# Reshaping a nanobody against Cas8b/Csh1

The surface this nanobody covers is a largely hydrophobic patch, where helices and a loop from near the two ends of the target chain come together. The target is the type I-B CRISPR-associated protein Cas8b/Csh1 from Thermoplasmata, possibly a single domain of it. Every structure and outcome here is computed, and none is measured in an assay.

Target sequence: MEKQESRIESVKKFLDEYSVAFDAPAKKAVFLTGVLTKFLLDIQYVNRGSTPFRTKLHGLKLDEIRVKKLLPEIIEKLREYKSGYPWLEEITSQYLIEADNSGWNLSKDEISYYFTLGLNLGGIFKEKEENNEERGEEK

Starting nanobody: EVQLVESGGGLVQAGGSLRLSCVASGITLSKNLMAWYRQPPGNERDWVATIRREETFYADSVKGRFTVSRDNAKNTLYLQMNSLEPEDTATYYCWDLKNQIWGQGTLVTVSS

Numbering is sequential along each chain and follows no antibody scheme. Initially, the binder's L33 (CDR1), T50, R52 and F57 (CDR2) and framework W47 cover target Y18, N120, L121, G123 and I124. In CDR3, W95, L97, K98 and Q100 meet target L117, Y18 and A21. Mutations are always in the binder, and each variant is built on and compared with the incumbent, the best design so far.

## E55D/L97G/Q100V

Problem: In CDR3, L97 rests against target Y18 and Q100 against A21, while E55 in CDR2 has no steady contact. Is this binder improved by E55D/L97G/Q100V?

Solution: It appears not; predicted binding worsens greatly, and no reliable pose emerges. Glycine strips away a hydrophobic side chain and may loosen the loop, but any of the three mutations could contribute.

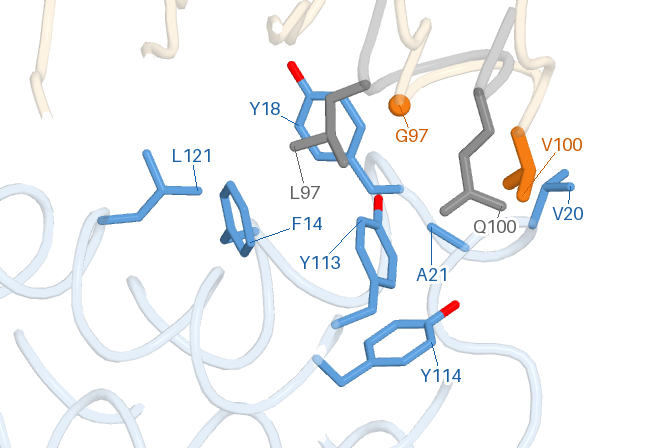
Q100V and L97G near target Y18 and A21, with old side chains gray, new ones orange and target residues blue. In every panel, a dashed line is a polar contact in that particular model; the discussion ignores those that don't recur across predictions.

## L33N

Problem: Binder L33 lies against target Y18 and L121. Tighter or looser binding after L33N?

Solution: Much looser in the prediction, with no convincing placement on the target. A polar amide is probably a poor substitute for leucine between two largely nonpolar side chains.

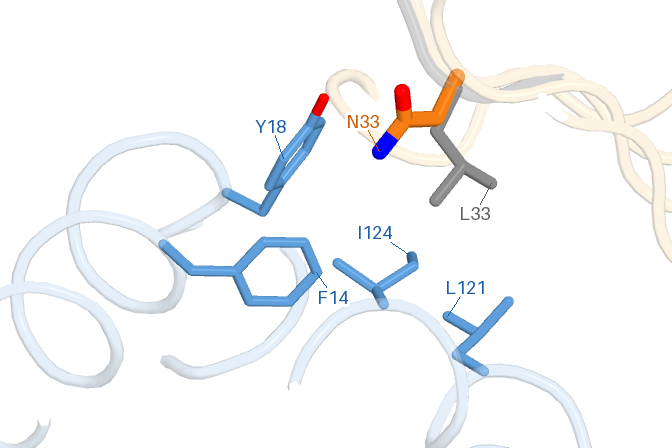
L33N laid onto the earlier design's pose, near target Y18 and L121.

## L33F

Problem: Phenylalanine keeps the binder's contact point with target Y18 and L121 hydrophobic, but enlarges it. How does binding shift, if at all, with L33F?

Solution: The prediction shifts sharply downward, and the pose is again uncertain. Hydrophobicity alone seems insufficient, as this site may also require leucine's size and shape.

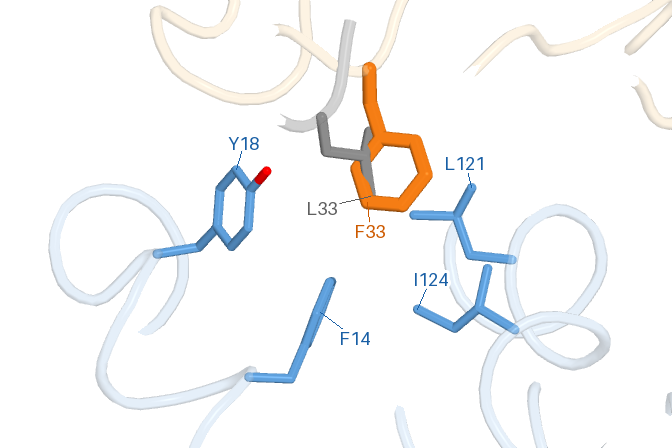
L33F beside target F14, Y18, L121 and I124.

## F57G

Problem: F57 in CDR2 covers target G123 and I124. Is this binder improved by F57G?

Solution: It appears not; computed binding is far worse, without a dependable pose. Glycine presumably gives up the ring's contact, offers nothing in exchange and makes the backbone more flexible.

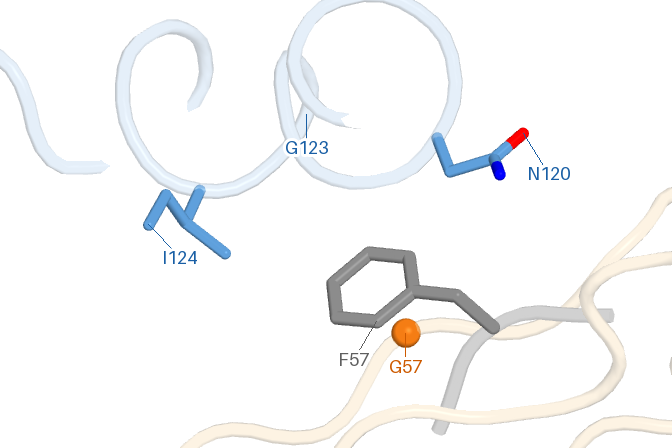
F57G beside target N120, G123 and I124.

## E54K/L97V/K98R

Problem: Binder L97 and K98 both lean on target Y18, while E54 has no lasting contact. Tighter or looser after E54K/L97V/K98R?

Solution: Far looser, as modelled, and no pose can be trusted. Valine may be too short to replace leucine against Y18, but its effect cannot be separated from the other two mutations.

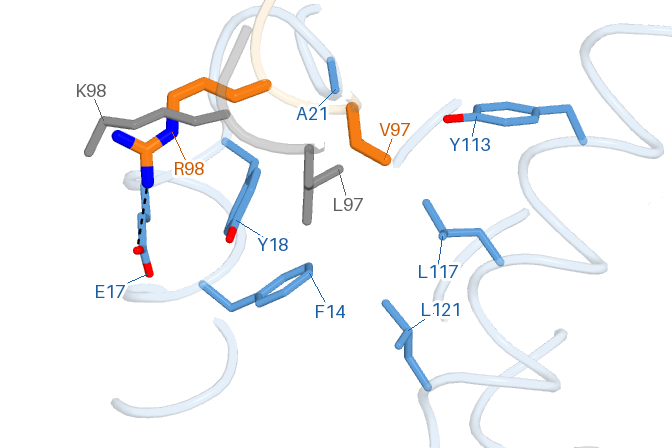
K98R and L97V near target E17, Y18 and A21.

## E55K

Problem: Binder E55 makes no steady contact with the target, and lysine reverses its charge. How does binding shift, if at all, with E55K?

Solution: It shifts upward in the prediction, and this variant becomes the incumbent. K55 has no steady partner either, so direct contacts do not explain the gain. The target's glutamate-rich tail, including E127 and E129, may favor a positive charge nearby.

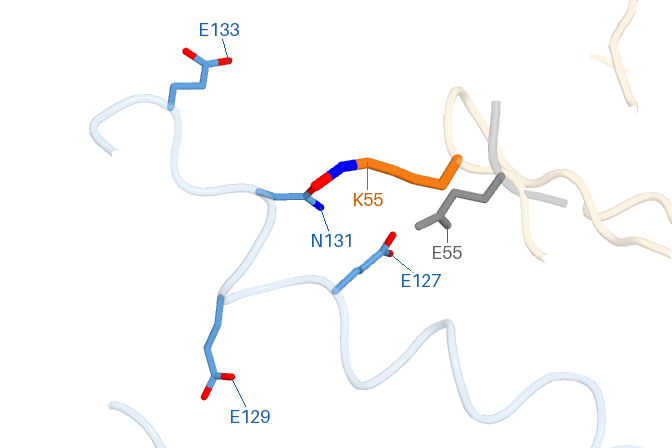
E55K with target E127, E129, N131 and E133.

## F57L/L97I/K98Q

Problem: In the new incumbent, L97 touches target F14, Y18 and F22. K98 touches Y18, and F57 covers G123 and I124. Is this binder improved by F57L/L97I/K98Q?

Solution: It appears not; predicted binding worsens, and the pose moves. L57 meets target L121 and G123 but misses I124, I97 loses F14, and Q98 stays on Y18. The lost hydrophobic contacts may matter, though no single mutation can be blamed.

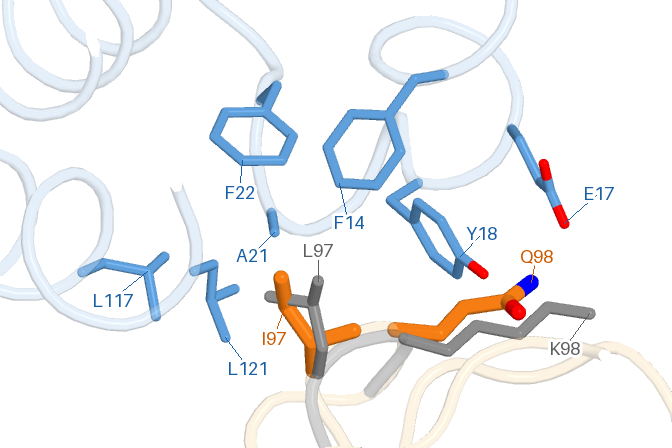
L97I and K98Q near target F14, Y18 and F22.

## T50V

Problem: T50 in CDR2 sits against target L121, and valine swaps its hydroxyl for a methyl group. Tighter or looser after T50V?

Solution: Much looser, by the computation. V50 still sits against L121, so the contacts leave this unexplained. Threonine's hydroxyl may help maintain the binder's local structure.

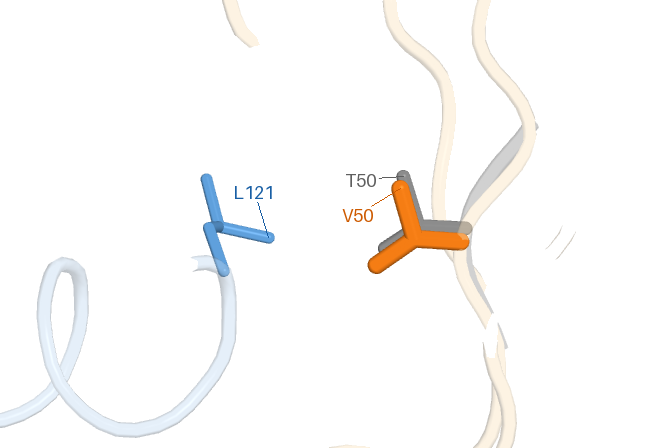
T50V beside target L121.

## L33F with K55 in place

Problem: Binder L33 now contacts target F14, Y18 and L121, and its backbone hydrogen-bonds to Y18. How does binding shift, if at all, with L33F in this setting?

Solution: Steeply downward in the prediction, with no credible pose. The same outcome in two backgrounds suggests that the site is too confined for a ring.

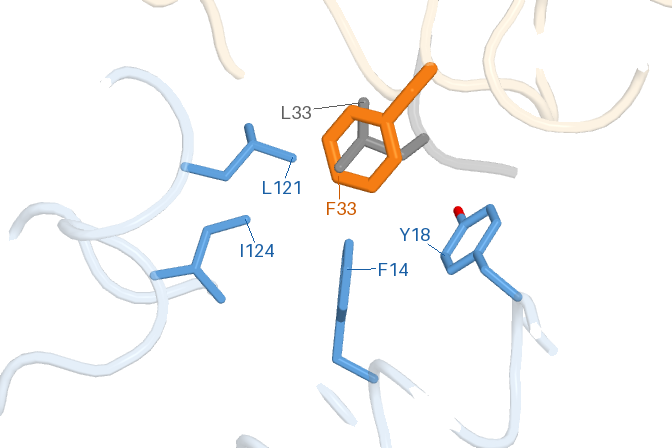
L33F among target F14, Y18, L121 and I124.

## K31Q/F57G/L97F

Problem: Binder K31 in CDR1 grazes target E17 and Y18, F57 covers G123 and I124, and L97 meets F14, Y18 and F22. Is this binder improved by K31Q/F57G/L97F?

Solution: It appears not; modelled binding worsens. Q31 stays peripheral, G57 only brushes G123, and F97 trades F14 for A21 and L117 as the pose changes. Binder K55 gains contact with target I124 and a hydrogen bond to the K126 backbone. However, binder L33 loses its packing on Y18, Q100 leaves A21, and D60 approaches the like-charged target D42. These costs seem to outweigh the gains.

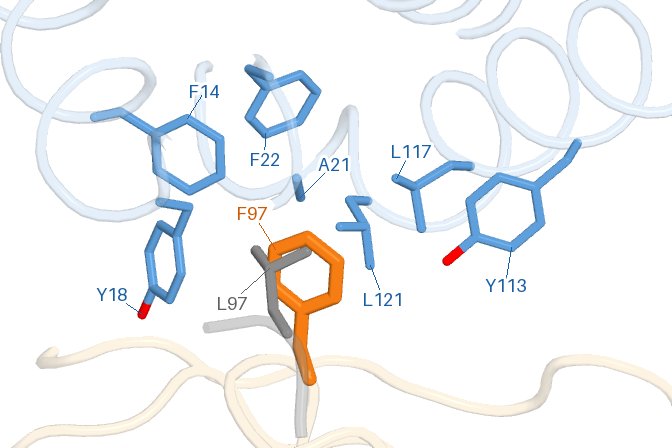
L97F near target F14, Y18, A21, F22 and L117.

## R52W/E54D/F57Y

Problem: In CDR2, R52 lies on target F14 and forms a salt bridge with E17. E54 has no steady partner, and F57 covers G123 and I124. Tighter or looser after R52W/E54D/F57Y?

Solution: Tighter, as predicted, and all three mutations enter the incumbent. W52 gives up the salt bridge but spans F14 and I124 and hydrogen-bonds to Y18. Y57 keeps the old contacts, and D54 makes no steady ones. Tryptophan's broad ring plausibly suits this hydrophobic surface, although its contribution is not isolated.

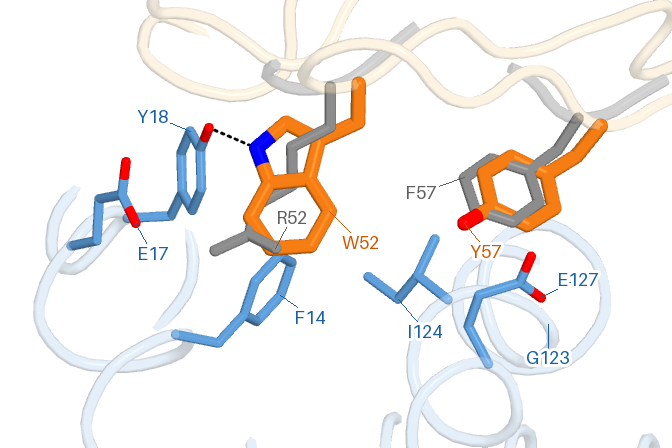
R52W and F57Y near target F14, E17, Y18, G123 and I124.

## N32R

Problem: N32 in CDR1 just brushes target Y18. How does binding shift, if at all, with N32R?

Solution: Predicted binding hardly shifts, so the incumbent stays. R32 is equally peripheral, and binder W52 loses its hydrogen bond to Y18. That bond may therefore contribute little.

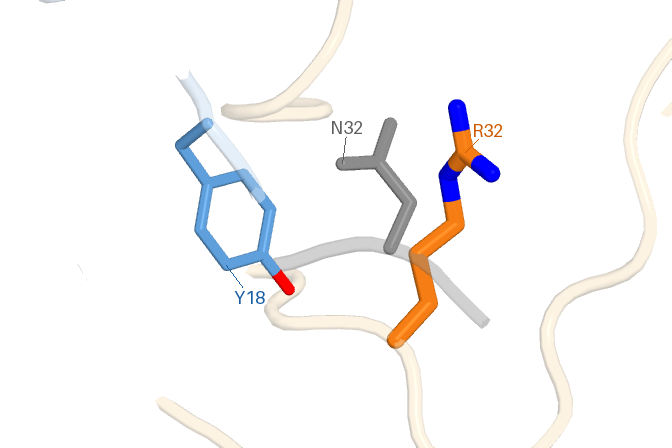
N32R beside target Y18.

## L97F

Problem: Binder L97 nestles against target F14, Y18 and F22. Is this binder improved by L97F alone?

Solution: It appears not; computed binding worsens greatly. F97 keeps Y18 and F22 and reaches A21 and L117, but leaves F14. The pose moves, and binder Q100 loses a hydrogen bond to target Y114. The ring probably displaces the binder, so touching more residues need not mean fitting better.

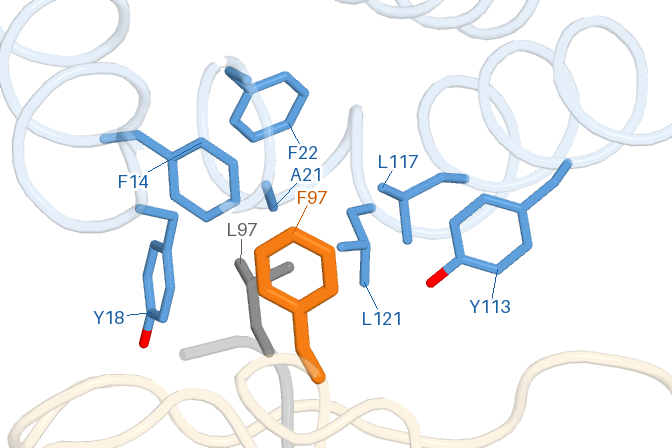
L97F among target F14, Y18, A21, F22 and L117.

## R53L/K55N/Y57F

Problem: In CDR2, R53 forms a salt bridge with target E17, K55 has no steady contact, and Y57 covers G123 and I124. Tighter or looser after R53L/K55N/Y57F?

Solution: Far looser in the model. Neither L53 nor N55 holds a contact, F57 packs as tyrosine does, and binder Q100 loses its bond to target Y114. Removing the salt bridge and two positive charges near acidic residues is a likely cause, though the mutations are not separated.

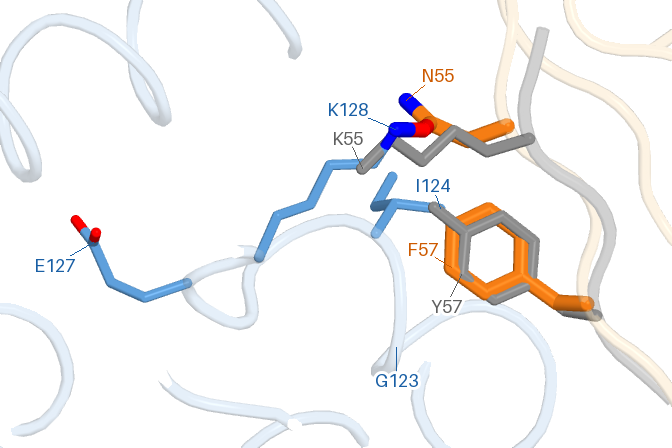
Y57F and K55N near target G123, I124, E127 and K128.

## L97P

Problem: Proline would replace the binder leucine that meets target F14, Y18 and F22. How does binding shift, if at all, with L97P?

Solution: The prediction drops steeply and yields no reliable pose. Proline has less reach and constrains the backbone, which may distort CDR3.

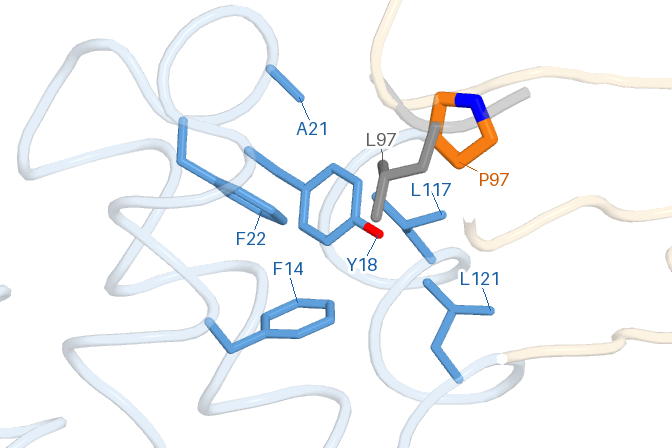
L97P laid onto the earlier design's pose, near target F14, Y18 and F22.

## L33P/W52Y/Y57V

Problem: Binder L33 touches target F14 and L121, W52 spans F14 and I124, and both hydrogen-bond to Y18. Y57 covers G123 and I124. Is this binder improved by L33P/W52Y/Y57V?

Solution: It appears not; predicted binding is far worse, and the placement is uncertain. All three side chains shrink, and proline cannot donate a backbone hydrogen bond, so several causes are possible.

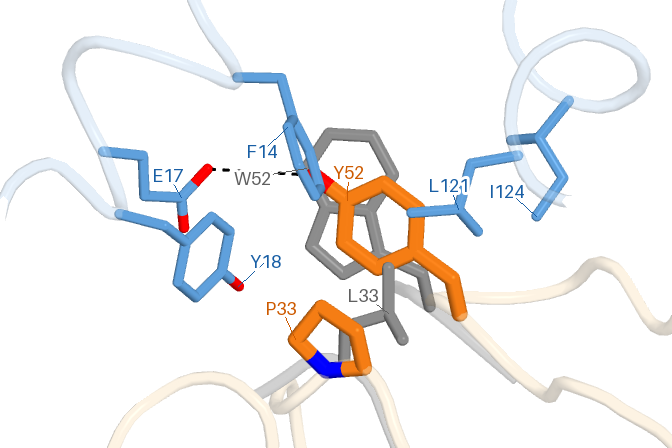
W52Y and L33P near target F14, Y18, L121 and I124.

## T50A

Problem: Binder T50 rests on target L121. Tighter or looser after T50A?

Solution: Looser, as computed. A50 scarcely reaches L121, which may account for some of the loss. Since valine keeps that contact and also fares badly, threonine's hydroxyl probably matters too.

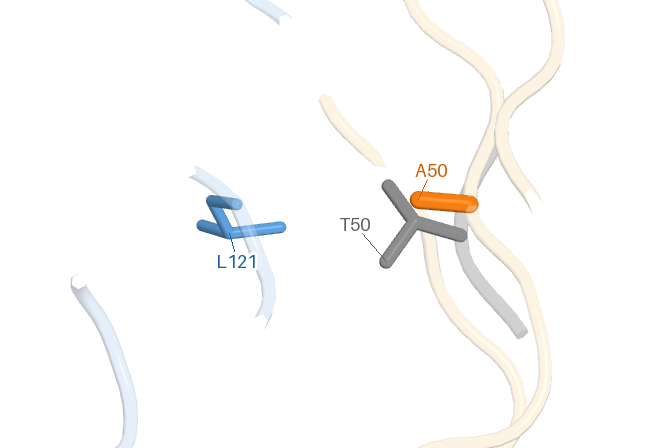
T50A beside target L121.

## Y57D

Problem: Binder Y57 lays its ring over target G123 and I124. How does binding shift, if at all, with Y57D?

Solution: It shifts upward in the prediction, making this variant the incumbent. D57 forms a salt bridge with target K38. Binder K55 now packs against I124 and hydrogen-bonds to its backbone, while Q100 loses its bond to Y114. Unlike glycine, aspartate seems to repay the missing ring with a charge pair, while K55 takes over at I124.

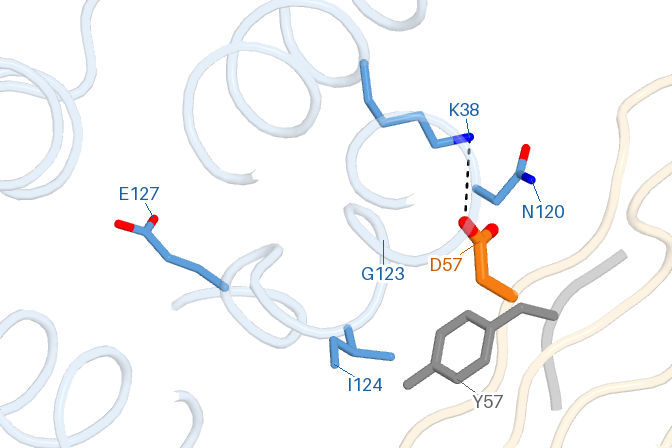
Y57D near target K38, G123 and I124.

## What this target wants from a binder

The best design is this last incumbent, carrying R52W/E54D/E55K/F57D relative to the start. It is predicted to bind far better, with a confidently modelled interface.

Final sequence: EVQLVESGGGLVQAGGSLRLSCVASGITLSKNLMAWYRQPPGNERDWVATIWRDKTDYADSVKGRFTVSRDNAKNTLYLQMNSLEPEDTATYYCWDLKNQIWGQGTLVTVSS

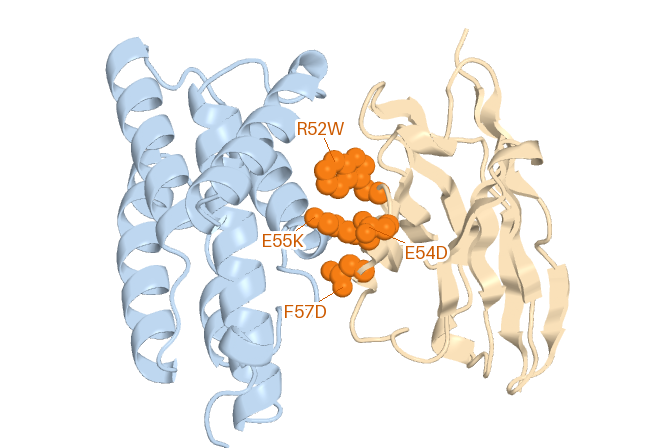
The final complex, with the target pale blue, the binder pale orange and side chains that differ from the start as orange spheres.

At the center, the predictions favor closely fitted hydrophobic side chains. These are binder L33 against target F14 and L121, L97 against F14, Y18 and F22, and W52, introduced alongside other mutations, across F14 and I124. Against target L121, position 50 prefers threonine to valine or alanine.

Around the rim, they favor complementary charge and hydrogen bonding: binder R53 with target E17, D57 with K38, and K55 on I124 near the acidic tail. Binder W47 on target N120, W95 on L117, K98 on Y18, and Q100 on A21 and Y113 complete the interface, though none is tested alone.

The predictions argue against phenylalanine at binder positions 33 and 97, asparagine at 33, proline at 97, and removing the side chain at 57 without supplying another interaction.